The target was the ribonuclease P protein component from an unclassified Bacillota bacterium.

Target sequence: MKKYETIKEHKKFDYIIHKCPYKKSNSFIIYNKESDFNYPRFGIAVSKKLGNAVTRNRAKRVVRELIHNNKKLFKNNKDYIIIIKKGLLDLSYKELTDELIKTLR

Starting nanobody, numbered sequentially along the chain: EVQLVESGGGLVQPGGSLRLSCAASGRTDDINIVGWFRQAPGKGRELVASIHLLLGRTYYPDSVEGRFTISRDNAKRMVYLQMNSLRAEDTAVYYCAALKLGEGGGKYDYWGQGTQVTVSS

The predicted pose of the binder on its target:
């Protein structure tokens, strides 16, 4: 995931998670919003209830890898925010990939 | 079912402060966002603050930013609205509302009965 693909604006992040449509699964809540960028952008957050800092950072790394390896599932001109839920810890990478595909459908 | 009960409203002078409380009970596990709305006579309901319960992040419209603060106490199942520097135009019935974790998009599922806030000399 490239630097320019990251949503850096705190106010935009907060607007999206409070106002925009989302889909959910046991592992993810995925918000999306139209954007003017001709590539998808991403914000990744994790609930403090997921675990300690080491566990939370590992979860973020897993999701960054999921995004990188599955970029074609994400549309241009969209901002995505992915909130990581506890269910991620129970799944293999393959299972997470399948769950991501289902959630984005 | 989720039940929401507001308290803390009352009469206050301009420039004063009030703290509203929202007590949540029932099946609260699926609540994603709690918000405070207000409704002045003859007007529609207006969101003045919301908090995302999973992340603890907040949202305010420009009309109240810097004056109102939403906070929570998850152990007590309470959400608070601190209102400072109150003005006559803040006079309204204030409602606590909750958005269930599901299909998002701004339509709140549960509402309290409201508490009156009156700002008058």
């Amino acid at each position: 995931m490239k630097k320019y693909e990251t949503i850096k604006e705190h106010k935009k992040f907060d607007y999206i998670i409070h106002k925009c449509p989302y889909k959910k699964s046991n592992s993810f809540i995925i918000y999306n919003k139209e954007s003017d960028f001709n590539y998808p952008r991403f914000g990744i957050a994790v609930s403090k209830k997921l675990g300690n800092a080491v566990t939370r950072n590992r979860a973020k790394r897993v999701v960054r890898e999921l995004i990188h390896n599955n970029k074609k599932l994400f549309k241009n001109n969209k901002d995505y925010i992915i909130i990581i839920k506890k269910g991620l810890l129970d799944l293999s990478y393959k299972e997470l990939t399948d769950e991501l595909i289902k959630t984005l459908r | 079912e989720v039940q929401l009960v507001e308290s803390g409203g009352g009469l206050v002078q301009p420039g004063g402060s009030l703290r509203l409380s929202c007590a949540a009970s029932g099946r609260t596990d699926d609540i994603n966002i709690v918000g405070w709305f207000r409704q002045a006579p003859g007007k529609g309901r207006e969101l003045v603050a919301s908090i995302h319960l999973l992340l603890g992040r907040t949202y305010y419209p420009d009309s109240v930013e810097g004056r109102f603060t939403i906070s929570r106490d998850n152990a007590k199942r309470m959400v608070y609205l601190q209102m400072n520097s109150l003005r006559a135009e803040d006079t309204a019935v204030y409602y606590c509302a909750a958005l269930k974790l599901g299909e998002g998009g701004g339509k709140y599922d549960y509402w309290g009965q409201g508490t009156q806030v009156t700002v008058s000399s």

All structures here were modeled, and every binding outcome was computed from them rather than measured.

## Step 1: L101

The first replacement was L to V at position 101 in CDR3, where leucine packed against the target's Y22, K24 and I29. It was predicted to hurt binding, so the starting design remained the reference. No reliable pose emerged, but the shorter valine may have been unable to span those residues.

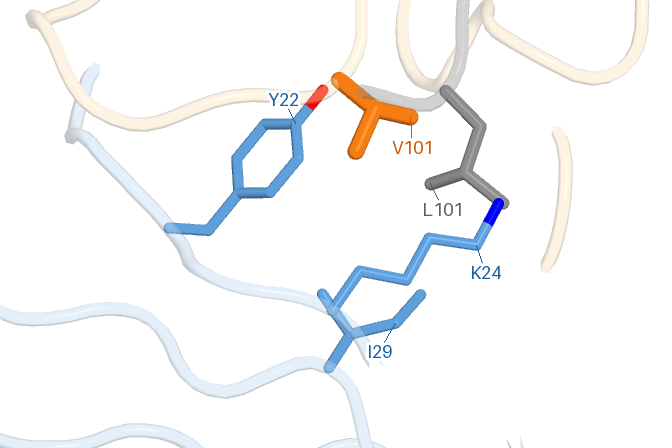
Binder L to V at position 101 beside Y22, K24 and I29, with the old side chain gray, the new one orange and target residues blue. Each close-up shows one of several predicted models, with close polar atoms joined by dashes; the description keeps to bonds found in a majority of the models.

## Step 2: S50 and R57

In CDR2, S to Y at position 50 accompanied R to Q at position 57. S50 hydrogen-bonded to target H18. R57 formed a salt bridge with target D14, hydrogen-bonded to H10, made a backbone hydrogen bond with H18 and packed against F13, D14 and I17.

Predicted affinity fell sharply, and the placement was uncertain. Crowding by tyrosine or loss of the charge pair could have been responsible.

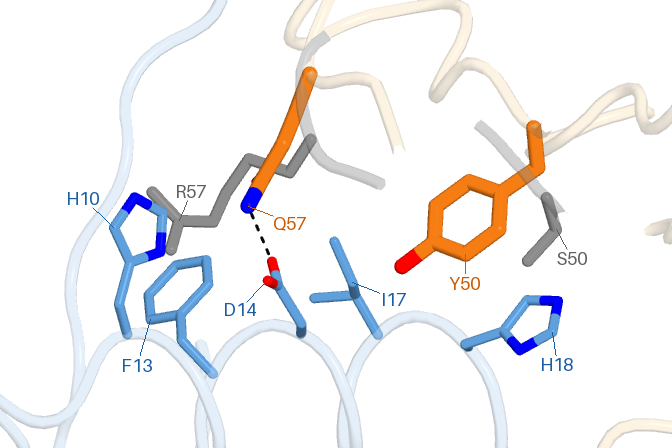
The replacements at binder positions 50 and 57, with target H10, F13, D14, I17 and H18.

## Step 3: Y59 and E103

Next came Y to T at position 59 in CDR2 and E to L at position 103 in CDR3. Y59 rested on the target's Y15 and H18, while E103 only grazed its Y22.

Modeled binding was far worse than the reference's, with no dependable pose. Losing the ring's broad contact was a plausible cause, though the replacements were not separated.

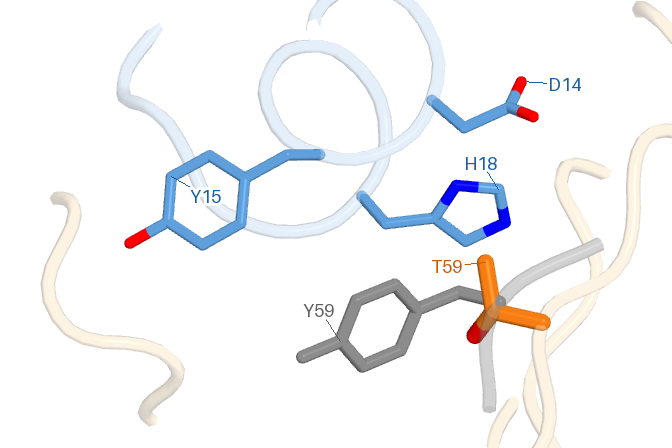
Binder Y to T at position 59, with target D14, Y15 and H18.

## Step 4: H52 and K100

This step paired H to T at position 52 in CDR2 with K to P at position 100 in CDR3. H52 packed on target I17 and hydrogen-bonded to Y31; K100 made a backbone hydrogen bond with target Y22.

The pair was predicted to hurt binding badly and gave no trustworthy complex. Threonine may have fallen short of Y31, or proline may have distorted the loop.

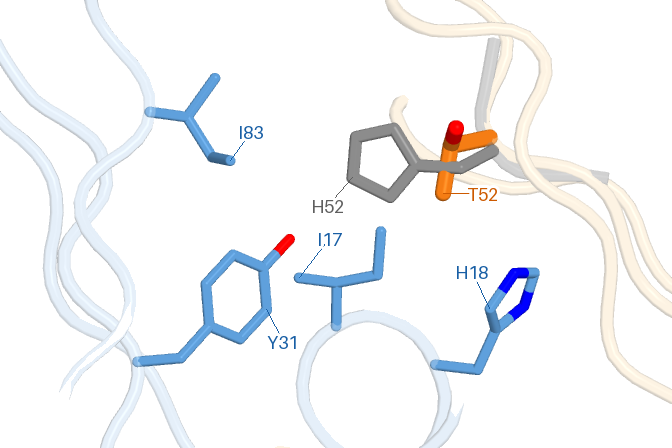
Binder H to T at position 52, with target I17, H18, Y31 and I83.

## Step 5: N32

The replacement N to H at position 32 altered a CDR1 residue that only brushed the target's Y22 and Y31. Predicted affinity increased, and this design became the reference.

H32 hydrogen-bonded to Y31, and the binder's framework residue E65 gained a salt bridge with target K11. The larger ring probably engaged a surface that asparagine had left mostly unused.

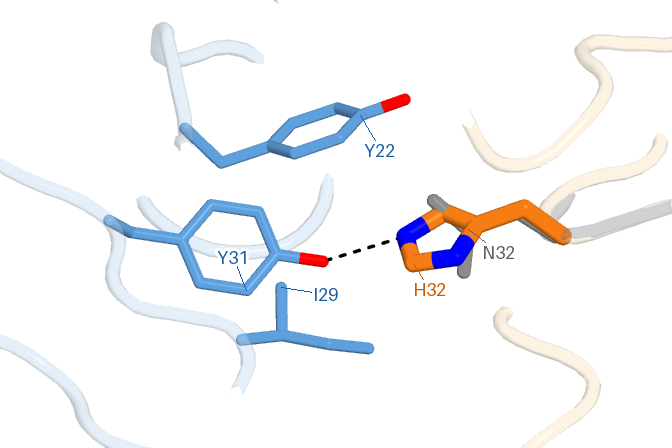
Binder N to H at position 32, with target Y22, I29 and Y31.

## Step 6: G102

In CDR3, G to W at position 102 replaced a glycine that made a backbone hydrogen bond with target Y22. Computed binding was worse than the reference's.

The bond disappeared, and tryptophan made only glancing contact with target Y22 and K24. Its rigid bulk apparently disturbed the backbone while adding little packing.

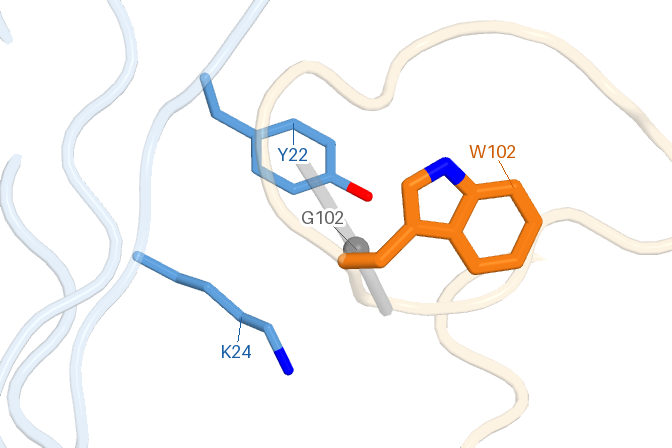
Binder G to W at position 102, with target Y22 and K24.

## Step 7: G104

Nearby, G to F at position 104 changed a glycine tied to target Y22 by backbone hydrogen bonds. This was predicted to hurt binding severely.

F104 packed against target K23, but the bonds to Y22 were gone. The aromatic ring seemingly offered too little in exchange.

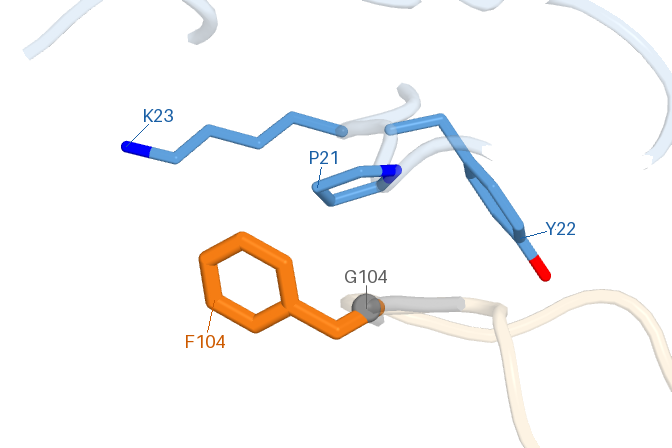
Binder G to F at position 104, with target P21, Y22 and K23.

## Step 8: G104

The same glycine, with its bonds to target Y22, underwent G to R at position 104. Predicted affinity rose, and the new reference carried H32 and R104.

Like phenylalanine, arginine gave up those bonds and packed on target K23, here despite their like charges. However, binder E103 gained a backbone-to-backbone hydrogen bond with target K24. The flexible arginine may have let the loop settle into this new pairing.

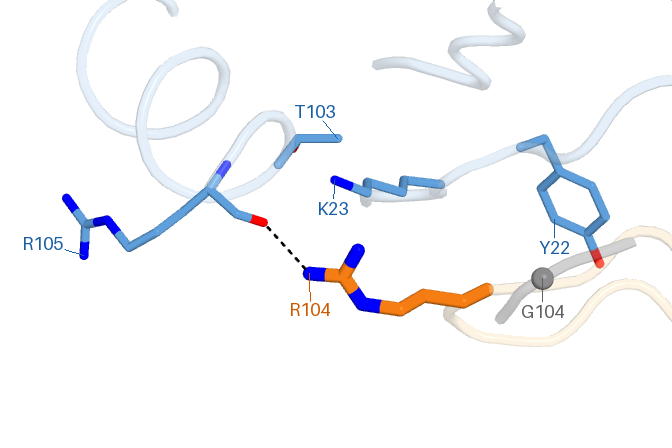
Binder G to R at position 104, with target Y22, K23, T103 and R105.

## Step 9: R57 and G106

Here R to Y at position 57 joined G to D at position 106 in CDR3. R57 held its salt bridge with target D14 and contacts with F13, I17 and H18; G106 skimmed the target's P21 and Y22.

Modeled binding was far below the reference's, and no pose was convincing. Tyrosine could not supply the salt bridge, though aspartate might also have strained the loop.

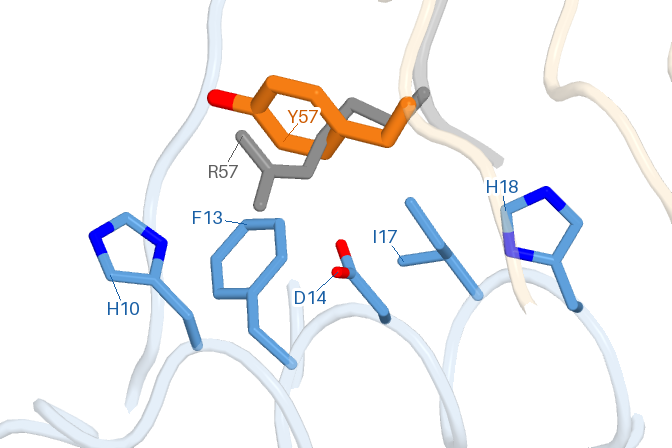
Binder R to Y at position 57, with target H10, F13, D14, I17 and H18.

## Step 10: L54

In CDR2, L to S at position 54 replaced a leucine lying lightly against target I29 and S47. The change was predicted to weaken binding.

S54 made a backbone hydrogen bond with S47, but binder H32 lost its packing on target Y31. Leucine's bulk may have helped seat the neighboring loop.

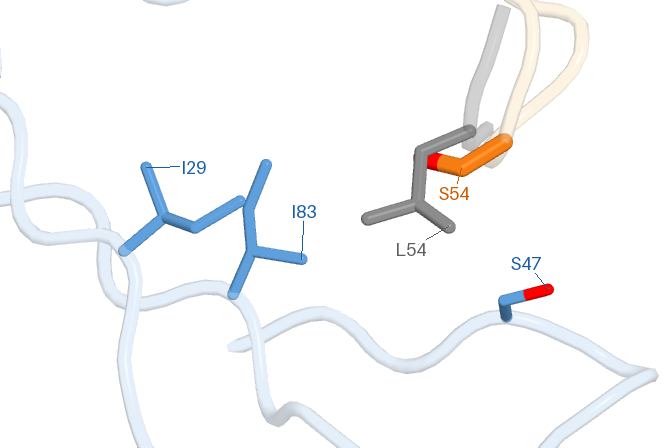
Binder L to S at position 54, with target I29, S47 and I83.

## Step 11: L101 and G102

This step combined L to Q at position 101 with G to I at position 102. L101 covered target Y22, K24 and I29, and G102 made its backbone bond with Y22. Predicted affinity dropped steeply.

Q101 scarcely reached Y22, while I102 packed on target Y22 and K23. Binder H32 traded its packing on target Y31 for I29, and binder K100 and E103 lost their backbone bonds. Either replacement could have unseated CDR3.

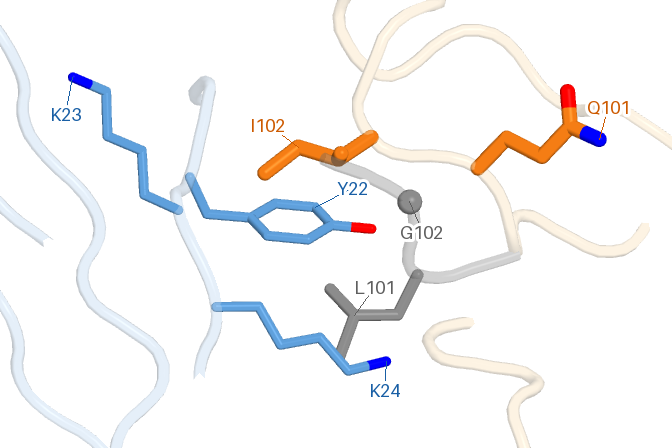
The replacements at binder positions 101 and 102, with target Y22, K23 and K24 and the old binder laid onto the new pose.

## Step 12: G105

With G to L at position 105, the change fell on a CDR3 glycine whose backbone hydrogen-bonded to that of target Y22. Computed binding was weaker than the reference's.

L105 packed on target P21, binder L54 gained a backbone bond with target K48, and binder R104 moved clear of K23's charge. But the backbone bonds at binder positions 100, 103 and 105 were lost, suggesting that glycine permitted the close fit.

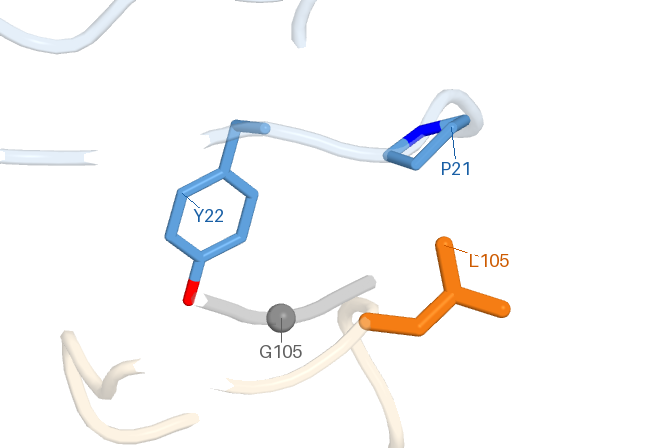
Binder G to L at position 105, with target P21 and Y22.

## Step 13: R57 and Y108

The replacement R to Y at position 57 returned, with Y to N at position 108 in CDR3. R57 was anchored at target D14, whereas Y108 lay at the fringe of target H18.

The combination was predicted to hurt binding greatly and yielded no credible pose. Suspicion fell on the recurring loss of arginine, although tyrosine was never tested alone there.

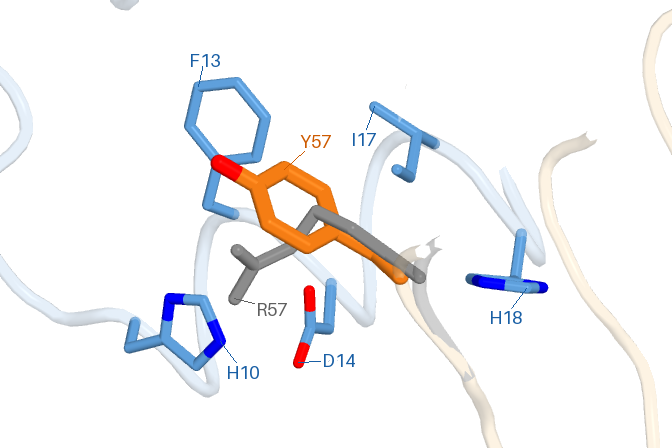
Binder R to Y at position 57, with target H10, F13, D14, I17 and H18.

## Step 14: R57

A single replacement, R to N at position 57, changed the residue that bridged to target D14 and touched F13, I17 and H18. Predicted affinity decreased.

N57 kept the I17 packing and H18 backbone bond, but lost F13 and offered D14 only a neutral hydrogen bond. Arginine's charge and length both appeared to matter.

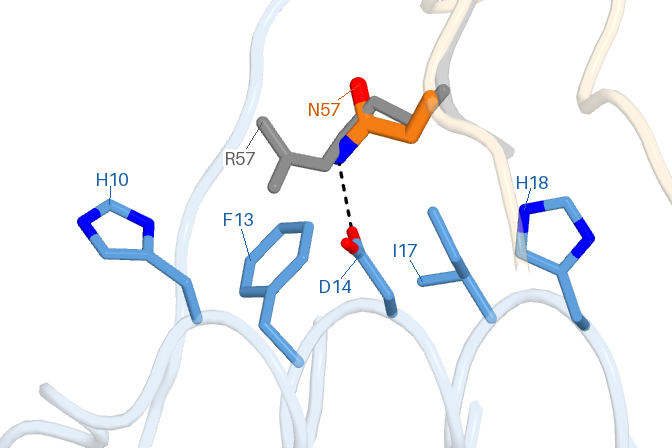
Binder R to N at position 57, with target H10, F13, D14, I17 and H18.

## Step 15: S50 and L101

Next, S to E at position 50 came with L to Y at position 101. Serine hydrogen-bonded to target H18, and leucine sat against target Y22, K24 and I29.

Modeled binding was much poorer than the reference's, and the pose was unresolved. Either larger side chain might have overfilled its site.

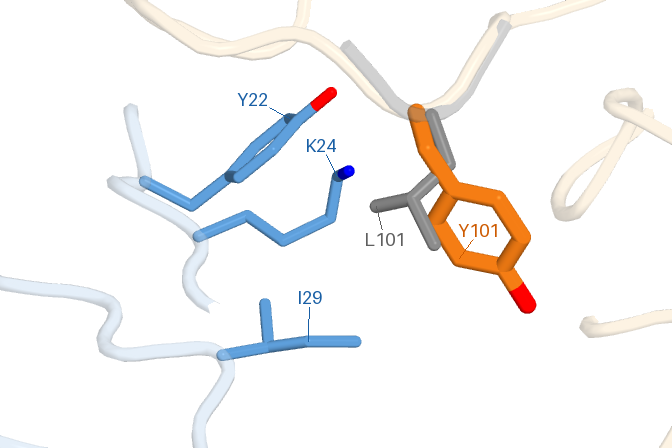
Binder L to Y at position 101, with target Y22, K24 and I29 and the variant laid onto the earlier design's pose.

## Step 16: H32

The replacement H to R at position 32 removed a ring that packed on target Y22 and Y31 and hydrogen-bonded to the latter. It was predicted to do great harm to binding.

No reliable structure was available to explain this. A long, charged side chain may have fitted poorly against the tyrosines.

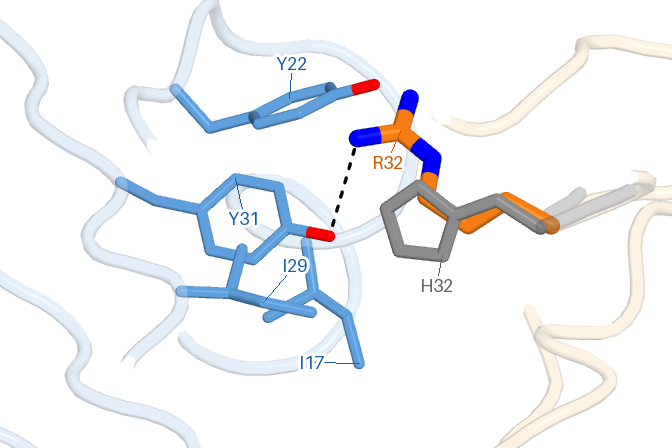
Binder H to R at position 32, with target I17, Y22, I29 and Y31.

## Step 17: H32 and G102

Here H to L at position 32 accompanied G to K at position 102. H32 engaged target Y22 and Y31, and G102 made its backbone bond with Y22. Predicted affinity increased, and the reference now carried L32, K102 and R104.

L32 packed on Y22 without a bond to Y31. K102 kept the backbone bond that tryptophan and isoleucine had lost, perhaps because it is flexible and unbranched. Neither replacement could be credited alone.

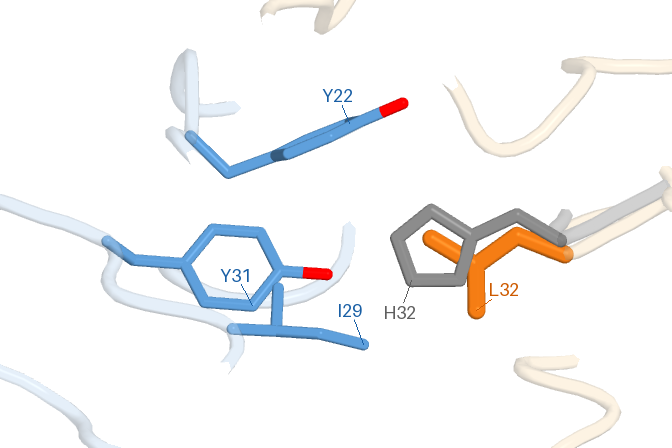
Binder H to L at position 32, with target Y22, I29 and Y31.

## Step 18: Y59

The replacement Y to F at position 59 removed the hydroxyl from a ring packed against target Y15, H18 and K19. Computed binding was on par with the reference's, which was retained.

F59 kept the same packing, and binder E103 gained a salt bridge with target K24. The ring seemed to matter more than its hydroxyl.

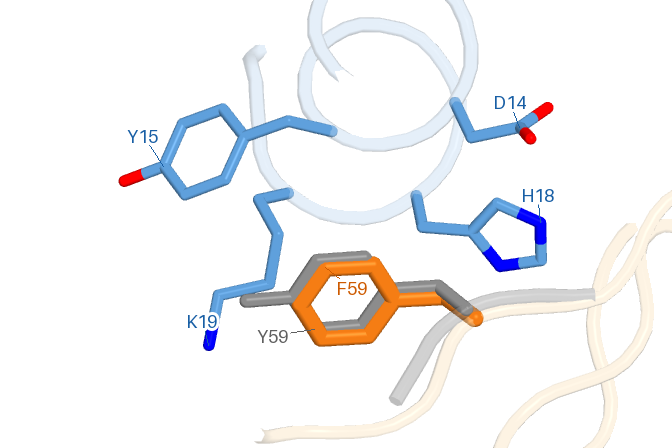
Binder Y to F at position 59, with target D14, Y15, H18 and K19.

## What the predictions favored

The best design came from step 17 and carried L32, K102 and R104. Its interface was confidently modeled, and its predicted binding was far better than the starting nanobody's.

Final sequence: EVQLVESGGGLVQPGGSLRLSCAASGRTDDILIVGWFRQAPGKGRELVASIHLLLGRTYYPDSVEGRFTISRDNAKRMVYLQMNSLRAEDTAVYYCAALKLKERGGKYDYWGQGTQVTVSS

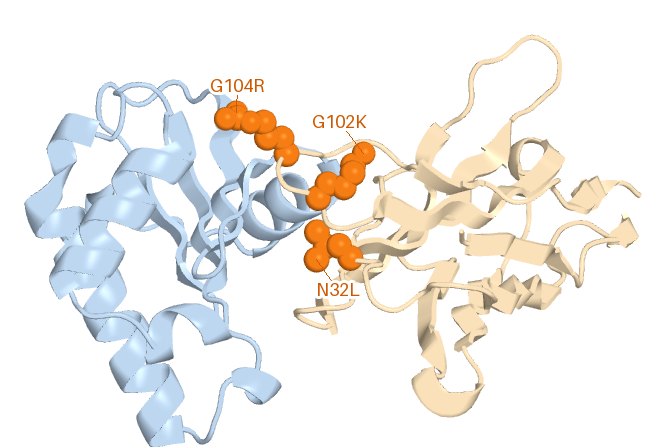
The whole final complex, with the target pale blue, the binder pale orange and side chains that differ from the start as orange spheres.

Along the target's helix, the predictions favored a long, positive residue at binder position 57 for D14 and an aromatic ring at 59 for Y15, H18 and K19. The binder's small S50 and polar H52 hydrogen-bonded to target H18 and Y31, though both were changed only in pairs. Untested contacts came from binder I33 on H18, L55 on F13, A45 and I83, and acidic D62 and E65 on K11.

Around the target's Y22 to K24, the predictions favored leucine at binder position 101, glycine at 105, and backbone hydrogen bonds from 100, 102, 103 and 105. Flexible side chains suited 102 and 104, and a medium-sized, uncharged one suited 32. They argued against arginine at 32, bulky aromatics at 102 or 104, shrinking L54 or L101, neutralizing R57, and adding packing at the cost of CDR3's backbone bonds.